# Designing a minibinder for a Nocardia SET domain-containing protein

The target is a SET domain-containing protein from Nocardia.

Target sequence: MSYTNFEIVTEELLPGGEKGLIAKTAIAAGTLIGIFDGEIQQFALDDGTFIDTDMHKYTVQMYRTGDVLYGLVGHPPEALSGIDLINHSCTPNLTVRDRVIVVSDRSITAGDRLTIDYRAWDFVPEGRACWCTNGACVI

Starting binder: MSRSMLRLQTELLRELTKALVALGDNEVATRLYRRMMRAIRYIFEAYMRAGGEVSPRAERRLKRFLRREHREIMREVRRAKAAQ

Modelled complex:
């Protein structure tokens, strides 16, 4: 189970039924938000694409070489919680160190949405337009 | 990589995560998690250099390496806990 510092963050239901994370208090830069954890699994890719097209939603991608990916598989979709719910932004306020350590990248105001840049993980499936840039980048 | 190596990595990573959450020291947690992830990366690269599979003897050596790194990391967690 991933660790989430629920003293400073909380879950929020977003429009459209997706969950996200928001700052519960002001958060100083460099604060530990959480640590991803799960089962380490090996996946086969077909021409750079997961055989199961939904796997990117459940996998923290660690390492990739050719058609083999190693990742952390945390939860089925209905059981996602805490930092597993962090959404993408091209201008994030969190960063992920060493694939799994989530820290604040700057000071964060209480009530702000908490986000990471999914593109920082070179291992996300290609072909999806980035929603925050109106399709100018692909994640 | 064998299923038994993947299971070992999972269990040791889970044990470390639990201990670092209980410790509650961000700088120690970052440093020790980074050390654990470097050990896992070293093992991944060893399997890839060997074409995806290693001999049973090499696998035993890699498991011993991972267990040793984990033990040293957990000792550092206990040391940090005692200093609180």

All structures here are computer models, and every effect on binding is predicted from them rather than measured.

## The middle of helix 1

Is a binder carrying p.Gln9Tyr and p.Thr10Ala predicted to bind less or more avidly than the reference, meaning the best design so far?

Less avidly, so the starting binder remains the reference. Its Gln9 only grazes target Ile40, while its Thr10 rests against target Glu39 and hydrogen-bonds to the Ile40 backbone. Alanine has no hydroxyl for that bond, which may explain the loss, but the variant cannot be placed reliably and the tyrosine could also contribute.

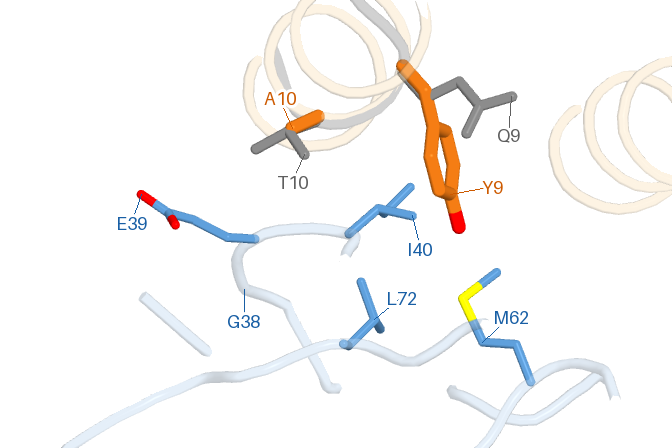
Replacements p.Gln9Tyr and p.Thr10Ala are overlaid on the earlier pose near target Glu39 and Ile40, with old side chains gray, new ones orange and target residues blue. In every panel, a dashed line is a polar contact in that particular model; the discussion ignores those that don't recur across predictions.

Which label fits p.Thr10His with p.Arg41Met: beneficial, detrimental or neutral?

Detrimental, by prediction, and neither is kept. Histidine puts a ring where the small threonine meets the target backbone, and methionine replaces an arginine lying against target Tyr63. With no dependable model of this complex, poor fit at position 10 is only an inference.

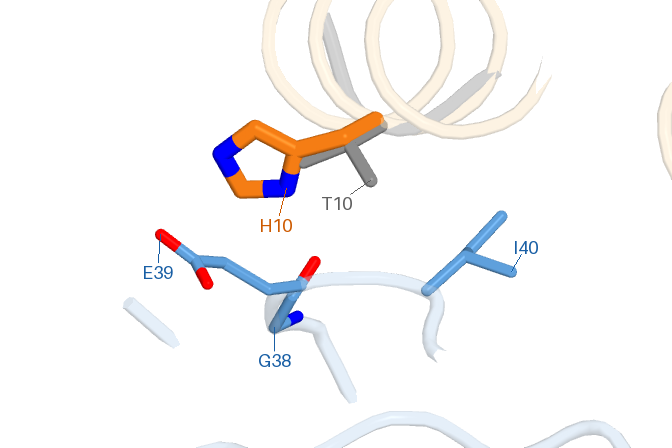
Replacement p.Thr10His is superimposed on the earlier pose beside target Gly38, Glu39 and Ile40.

What do p.Thr10Lys and p.Arg14Ser do to the strength of the complex?

They are predicted to weaken it and are dropped. Lysine might seem suited to the target's acidic Glu39, but is probably too long to reproduce threonine's backbone bond. Serine removes a positive charge that skims target Asp37 and Glu39. How this variant would sit is uncertain.

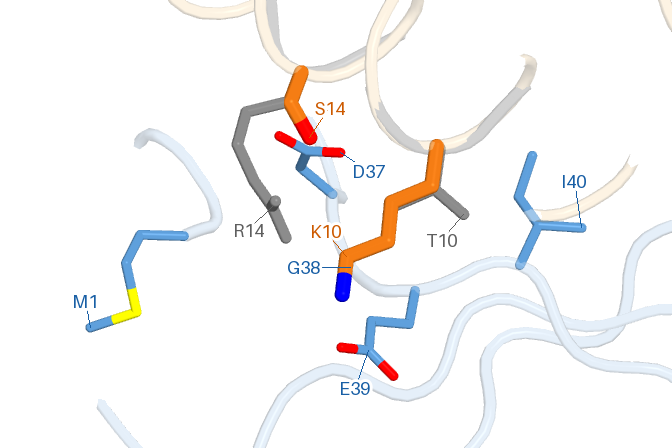
Replacements p.Thr10Lys and p.Arg14Ser are laid onto the earlier pose near target Asp37, Glu39 and Ile40.

## Contacts across both helices

Imagine a binder that differs from the reference only by p.Gln9Met and p.Thr30Leu. How would its affinity compare?

Its predicted affinity is much higher, and it becomes the reference. On helix 2, Thr30 only brushes target Arg97 and Ile101, whereas Leu30 settles against the target's nonpolar Ile101 and Val103. Binder Met9, like the glutamine, hardly reaches target Ile40. Elsewhere, binder Met37 gains target Asp98 and binder Phe44 gains target Met62, while binder Leu6 loses target Ile40. Added hydrophobic surface plausibly helps, but neither replacement can be credited alone.

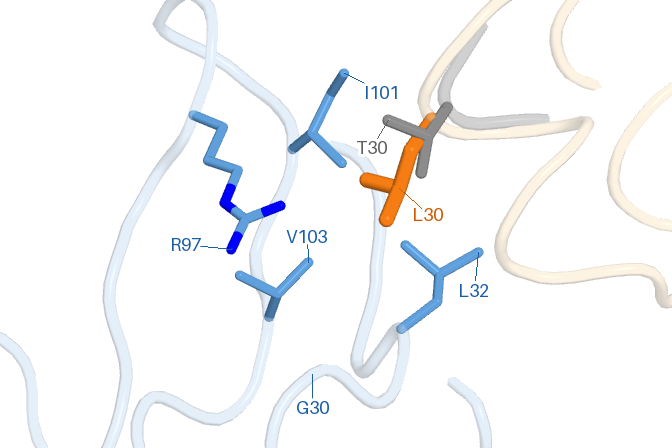
Replacement p.Thr30Leu appears with target Leu32, Arg97, Ile101 and Val103.

Would you expect the p.Phe44Ala and p.Glu45Phe variant to bind less or more avidly than the reference?

Far less avidly, the prediction says, so it is discarded. Phe44 on helix 2 nestles among target Met62, Tyr63 and Tyr70, and alanine retains only the tyrosines. Binder Phe45 keeps the glutamate's contact with target Tyr63 and adds Thr65. A ring next door apparently cannot make up for the one removed from this largely aromatic patch.

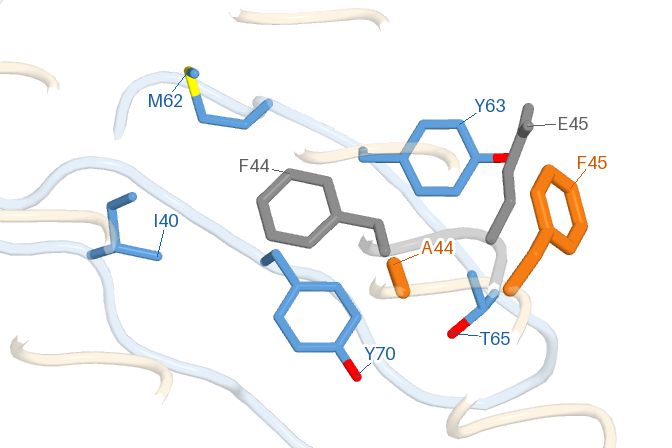
Replacements p.Phe44Ala and p.Glu45Phe are shown with target Met62, Tyr63, Thr65 and Tyr70.

Is combining p.Thr10Tyr with p.Tyr33Ile beneficial, detrimental or neutral?

The computed effect is strongly detrimental, and the reference stands. Binder Tyr33 covers target Ile35, Val100 and Ile101, a nonpolar patch that the shorter isoleucine may fill poorly. Position 10 also loses its small hydrogen-bonding side chain. No trustworthy arrangement emerges to separate these possibilities.

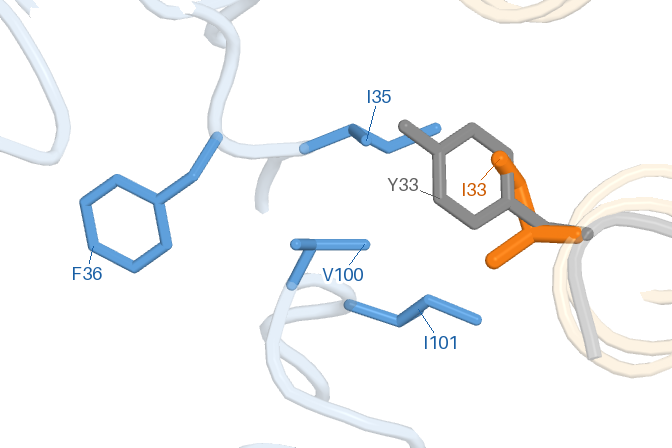
Replacement p.Tyr33Ile is drawn with target Ile35, Phe36, Val100 and Ile101.

How do p.Leu13Ser and p.Asn26Ala affect the strength of the complex?

They strengthen it in the prediction, and both join the reference. Ala26 on helix 2 keeps the asparagine's contact with target Leu32 and adds Val103, suggesting that a small nonpolar group suits this spot. Position 13 on helix 1 stays marginal. Binder Leu6 and Met9 now lean on target Ile40, and binder Arg14 on target Asp37, although binder Leu30, Tyr33 and Met37 lose some packing. The gain could come from either replacement or from both.

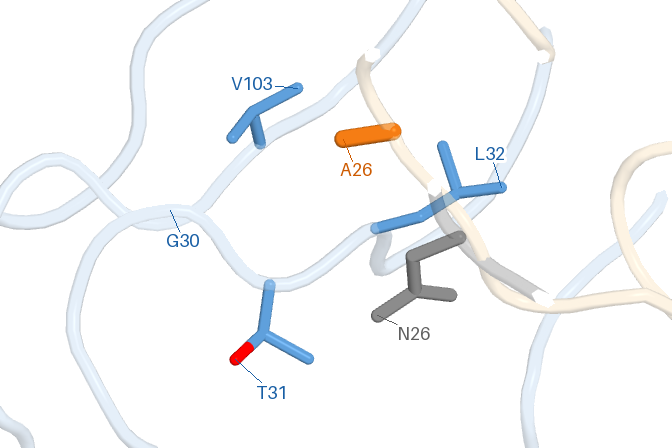
Replacement p.Asn26Ala is seen beside target Leu32 and Val103.

## Around binder position 30

Suppose the reference acquires p.Thr17Ser and p.Leu30Thr. How would its affinity compare?

Predicted affinity is roughly unchanged, and the pair is not adopted. Ser17 on helix 1 still meets target Tyr3 and Ile35 and adds a hydrogen bond to target Asp37, which loses its salt bridge to binder Arg14. Thr30 exchanges leucine's packing against target Arg97, Asp98 and Ile101 for a hydrogen bond to Arg97. These gains and losses may cancel.

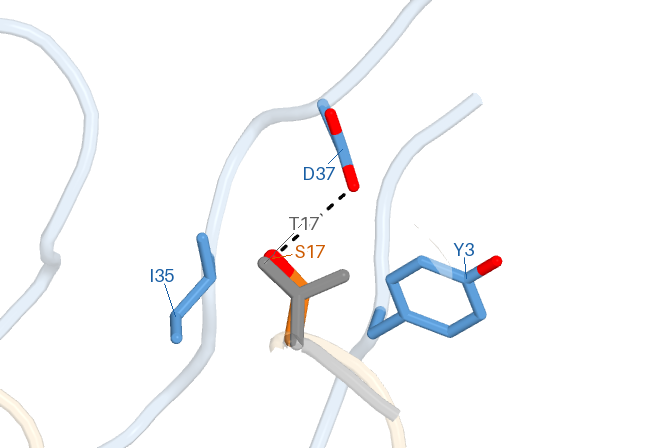
Replacement p.Thr17Ser appears with target Tyr3, Ile35 and Asp37.

Does the variant with p.Glu27Ala and p.Leu30Tyr bind less or more avidly than the reference?

About equally avidly, as modelled, so nothing is carried forward. Binder Glu27 scarcely reaches target Arg97, leaving alanine little to lose. Tyr30 keeps target Arg97 and Ile101 and trades Asp98 for Val103, which binder Ala26 relinquishes. The site seems to accept a ring without rewarding it.

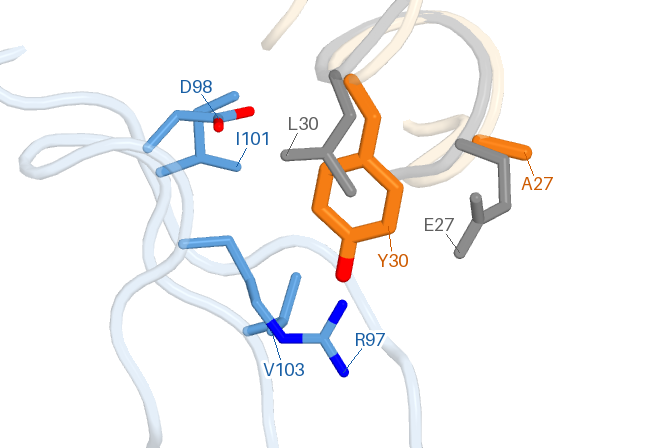
Replacements p.Leu30Tyr and p.Glu27Ala are shown near target Arg97, Asp98, Ile101 and Val103.

Would you call p.Leu30Gly with p.Arg41Leu beneficial, detrimental or neutral?

Neutral in the prediction, leaving the reference in place. Gly30 gives up nearly all of leucine's packing, while Leu41 lies against target Tyr63 as arginine does. Tolerance of threonine, tyrosine and glycine at position 30 cautions against attributing the earlier large gain to Leu30 alone.

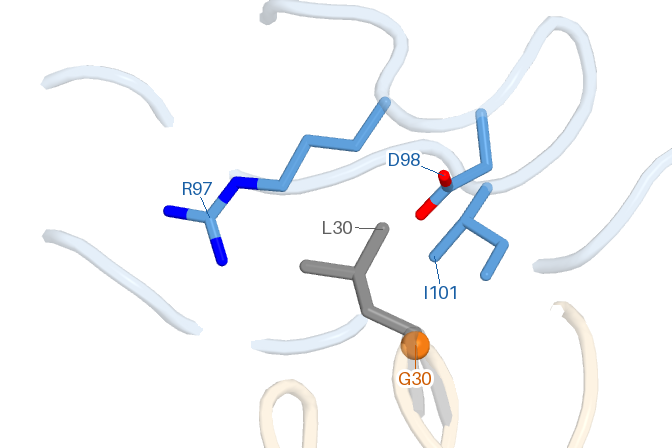
Replacement p.Leu30Gly is drawn beside target Arg97, Asp98 and Ile101.

## The binder's amino terminus and position 14

What happens to the strength of the complex with p.Met1Ala and p.Tyr33Phe?

Its computed strength falls, and both are set aside. Binder Ala1 preserves a backbone hydrogen bond to target Gln42 but loses methionine's contact with target Tyr70, as do binder Leu6 and Met48. Phe33 retains target Val100 and Ile101 and gains Met62, which binder Phe44 loses. Looser packing around Tyr70 may matter, although binder Ile40 now reaches it and the missing hydroxyl at position 33 could also contribute.

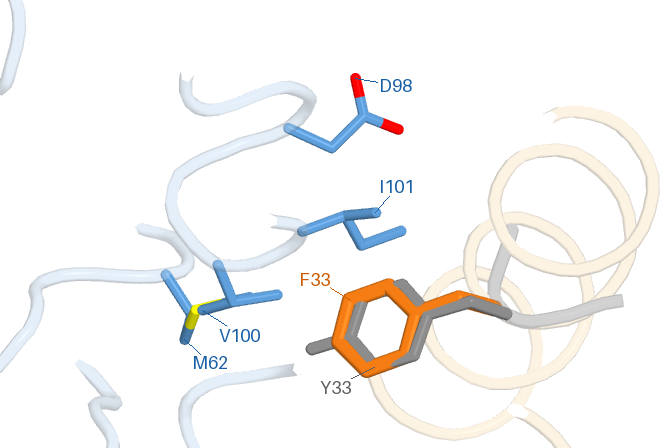
Replacement p.Tyr33Phe appears among target Met62, Asp98, Val100 and Ile101.

Picture the reference with only p.Arg14Lys and p.Ile40Gly added. Where would its affinity stand?

Expected affinity is comparable, and the reference is retained. Lys14 touches target Asp37 and Gly38, keeping a positive charge nearby without arginine's salt bridge. The binder's own Ile40, on helix 2, has little target contact to surrender. A new hydrogen bond from binder Arg41 to target Tyr63 may help offset packing lost elsewhere.

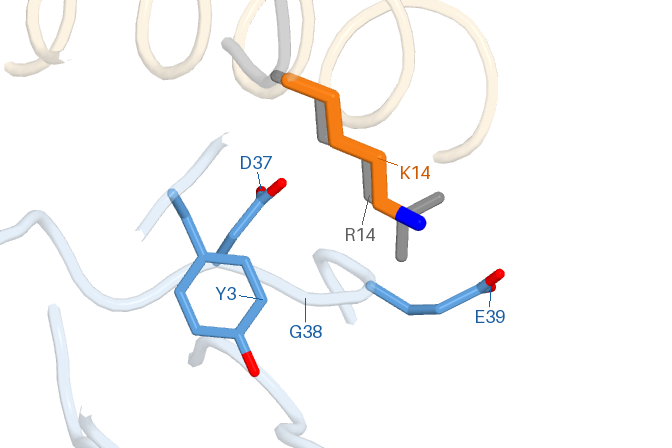
Replacement p.Arg14Lys is shown with target Asp37, Gly38 and Glu39.

Can you tell whether the p.Met1Tyr and p.Arg14Ile variant binds less or more avidly than the reference?

It is predicted to bind less avidly and is not kept. Binder Tyr1 lies against target Gln42 and Tyr70 but lacks the backbone hydrogen bond. Ile14 abandons the salt bridge with target Asp37 and touches target Tyr3 instead. Since the lysine variant manages without that bridge, the lost charge or the altered terminus is a likelier cause.

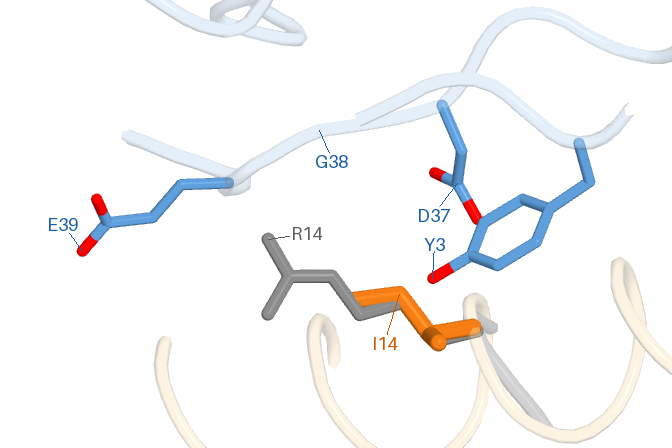
Replacement p.Arg14Ile is seen near target Tyr3 and Asp37.

## Along helix 1 and its neighbours

Which word describes p.Thr10Val with p.Gly24Ile: beneficial, detrimental or neutral?

Detrimental, by a wide predicted margin, so both are dropped. Valine resembles threonine in shape but lacks the hydroxyl for bonding to target Ile40. Binder Gly24 sits in the loop between the helices, just within reach of target Leu32, where isoleucine might strain the turn. Both ideas remain tentative because the variant has no convincing placement.

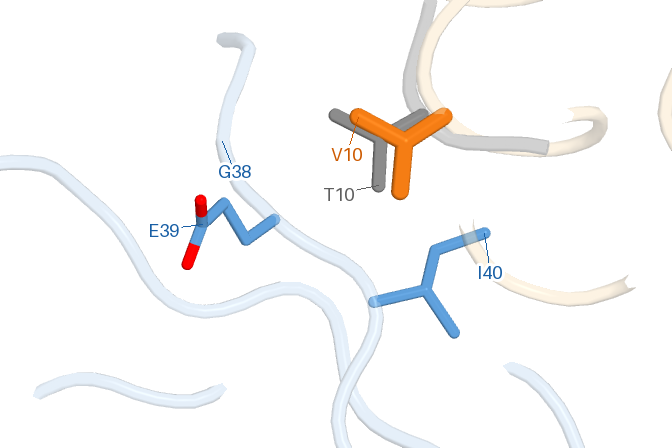
Replacement p.Thr10Val is drawn with target Gly38, Glu39 and Ile40.

What do p.Leu6Val and p.Val21Leu do to the strength of the complex?

They weaken the modelled complex, and the reference stays. Binder Val6 still reaches target Ile40 but no longer Tyr70. At the helix's other end, Val21 fits against target Tyr3, Thr4, Asn5, Gly34 and Ile35, whereas leucine meets Tyr3, Thr4 and Leu32. Both replacements are nonpolar, so size and shape are the probable issue.

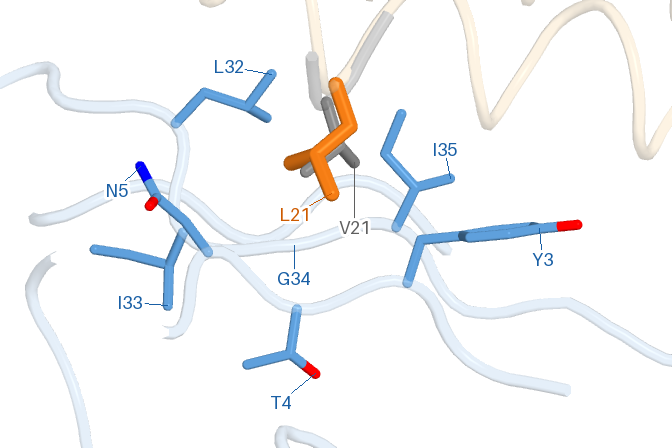
Replacement p.Val21Leu appears with target Tyr3, Thr4, Asn5, Leu32, Gly34 and Ile35.

Imagine changing the reference only by p.Leu20Met and p.Arg41Tyr. How would the affinities compare?

The variant's predicted affinity is lower, so it is passed over. Binder Met20 rests on target Ile35 just as leucine does. Tyr41 keeps target Tyr63 and adds both packing against Met62 and a hydrogen bond to its backbone. The contacts do not explain this decline.

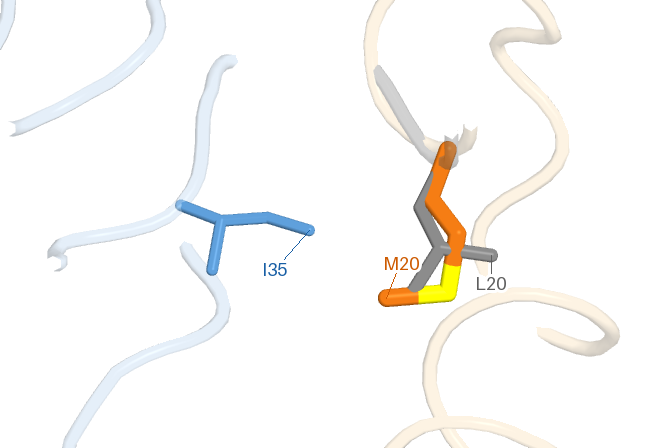
Replacement p.Leu20Met is shown beside target Ile35.

With p.Thr10Tyr and p.Tyr33Phe, does the binder hold the target less or more avidly than the reference does?

Much less avidly, by prediction, and neither is retained. Tyr10 lies against target Gly38 and Glu39 without bonding to the Ile40 backbone, and binder Leu6 and Met9 lose their packing on that same isoleucine. Phe33 still covers target Val100 and Ile101. This points to position 10, consistent with the other variants there, although none changes it alone.

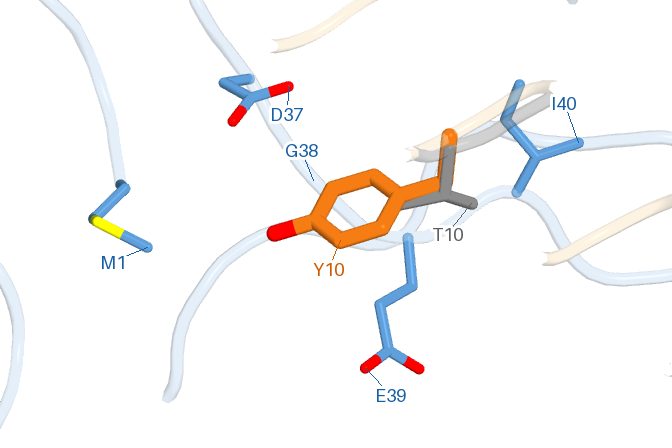
Replacement p.Thr10Tyr is seen with target Gly38, Glu39 and Ile40.

Are p.Thr17Val and p.Ala22Lys together beneficial, detrimental or neutral?

Their computed effect is neutral, and the reference is unchanged. Binder Val17 meets target Tyr3 and Ile35 as the similarly shaped threonine does, suggesting that this hydroxyl is dispensable. Neither alanine nor lysine at position 22 makes lasting contact with the target.

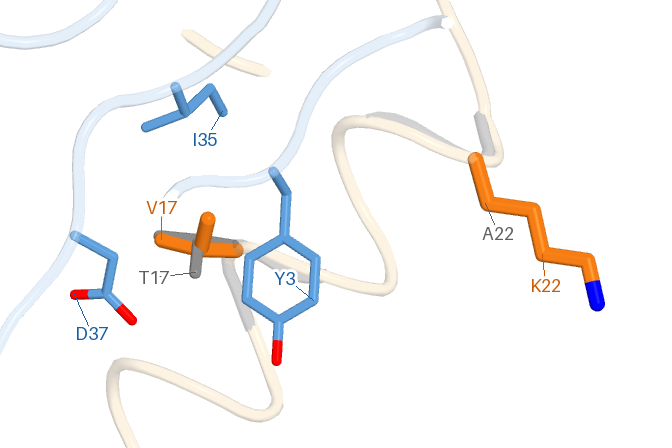
Replacements p.Thr17Val and p.Ala22Lys are drawn with target Tyr3, Ile35 and Asp37.

## The whole interface

The best design overall carries p.Gln9Met, p.Leu13Ser, p.Asn26Ala and p.Thr30Leu. It is predicted to bind far better than the starting binder, and its interface is modelled with confidence.

Final sequence: MSRSMLRLMTELSRELTKALVALGDAEVALRLYRRMMRAIRYIFEAYMRAGGEVSPRAERRLKRFLRREHREIMREVRRAKAAQ

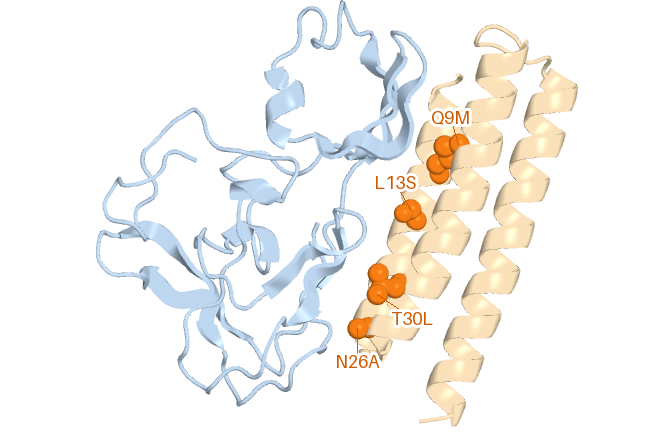
The final complex shows the target in pale blue and the binder in pale orange, with side chains that differ from the start as orange spheres.

On helix 1, the predictions favor threonine at position 10, where it can hydrogen-bond to the backbone of target Ile40. Every variant replacing it fares worse, though always alongside another replacement. They also favor nonpolar side chains of fitting size: binder Met1, Leu6 and Met9 around target Ile40 and Tyr70, and binder Leu20 and Val21 by target Ile35. A positive residue at position 14 appears to suit target Asp37.

On helix 2, they favor a small Ala26 by target Leu32 and Val103, introduced together with binder Ser13. They also favor keeping the aromatic Tyr33 over target Val100 and Ile101, and Phe44 among target Met62, Tyr63 and Tyr70. Binder Arg34 forms a salt bridge with target Asp98, but its contribution is untested.

Binder positions 17, 22, 27, 30 and 40 tolerate the alternatives tried. The predictions argue against replacing binder Thr10, shrinking Phe44, or assuming that a larger side chain with extra contacts will bind more tightly.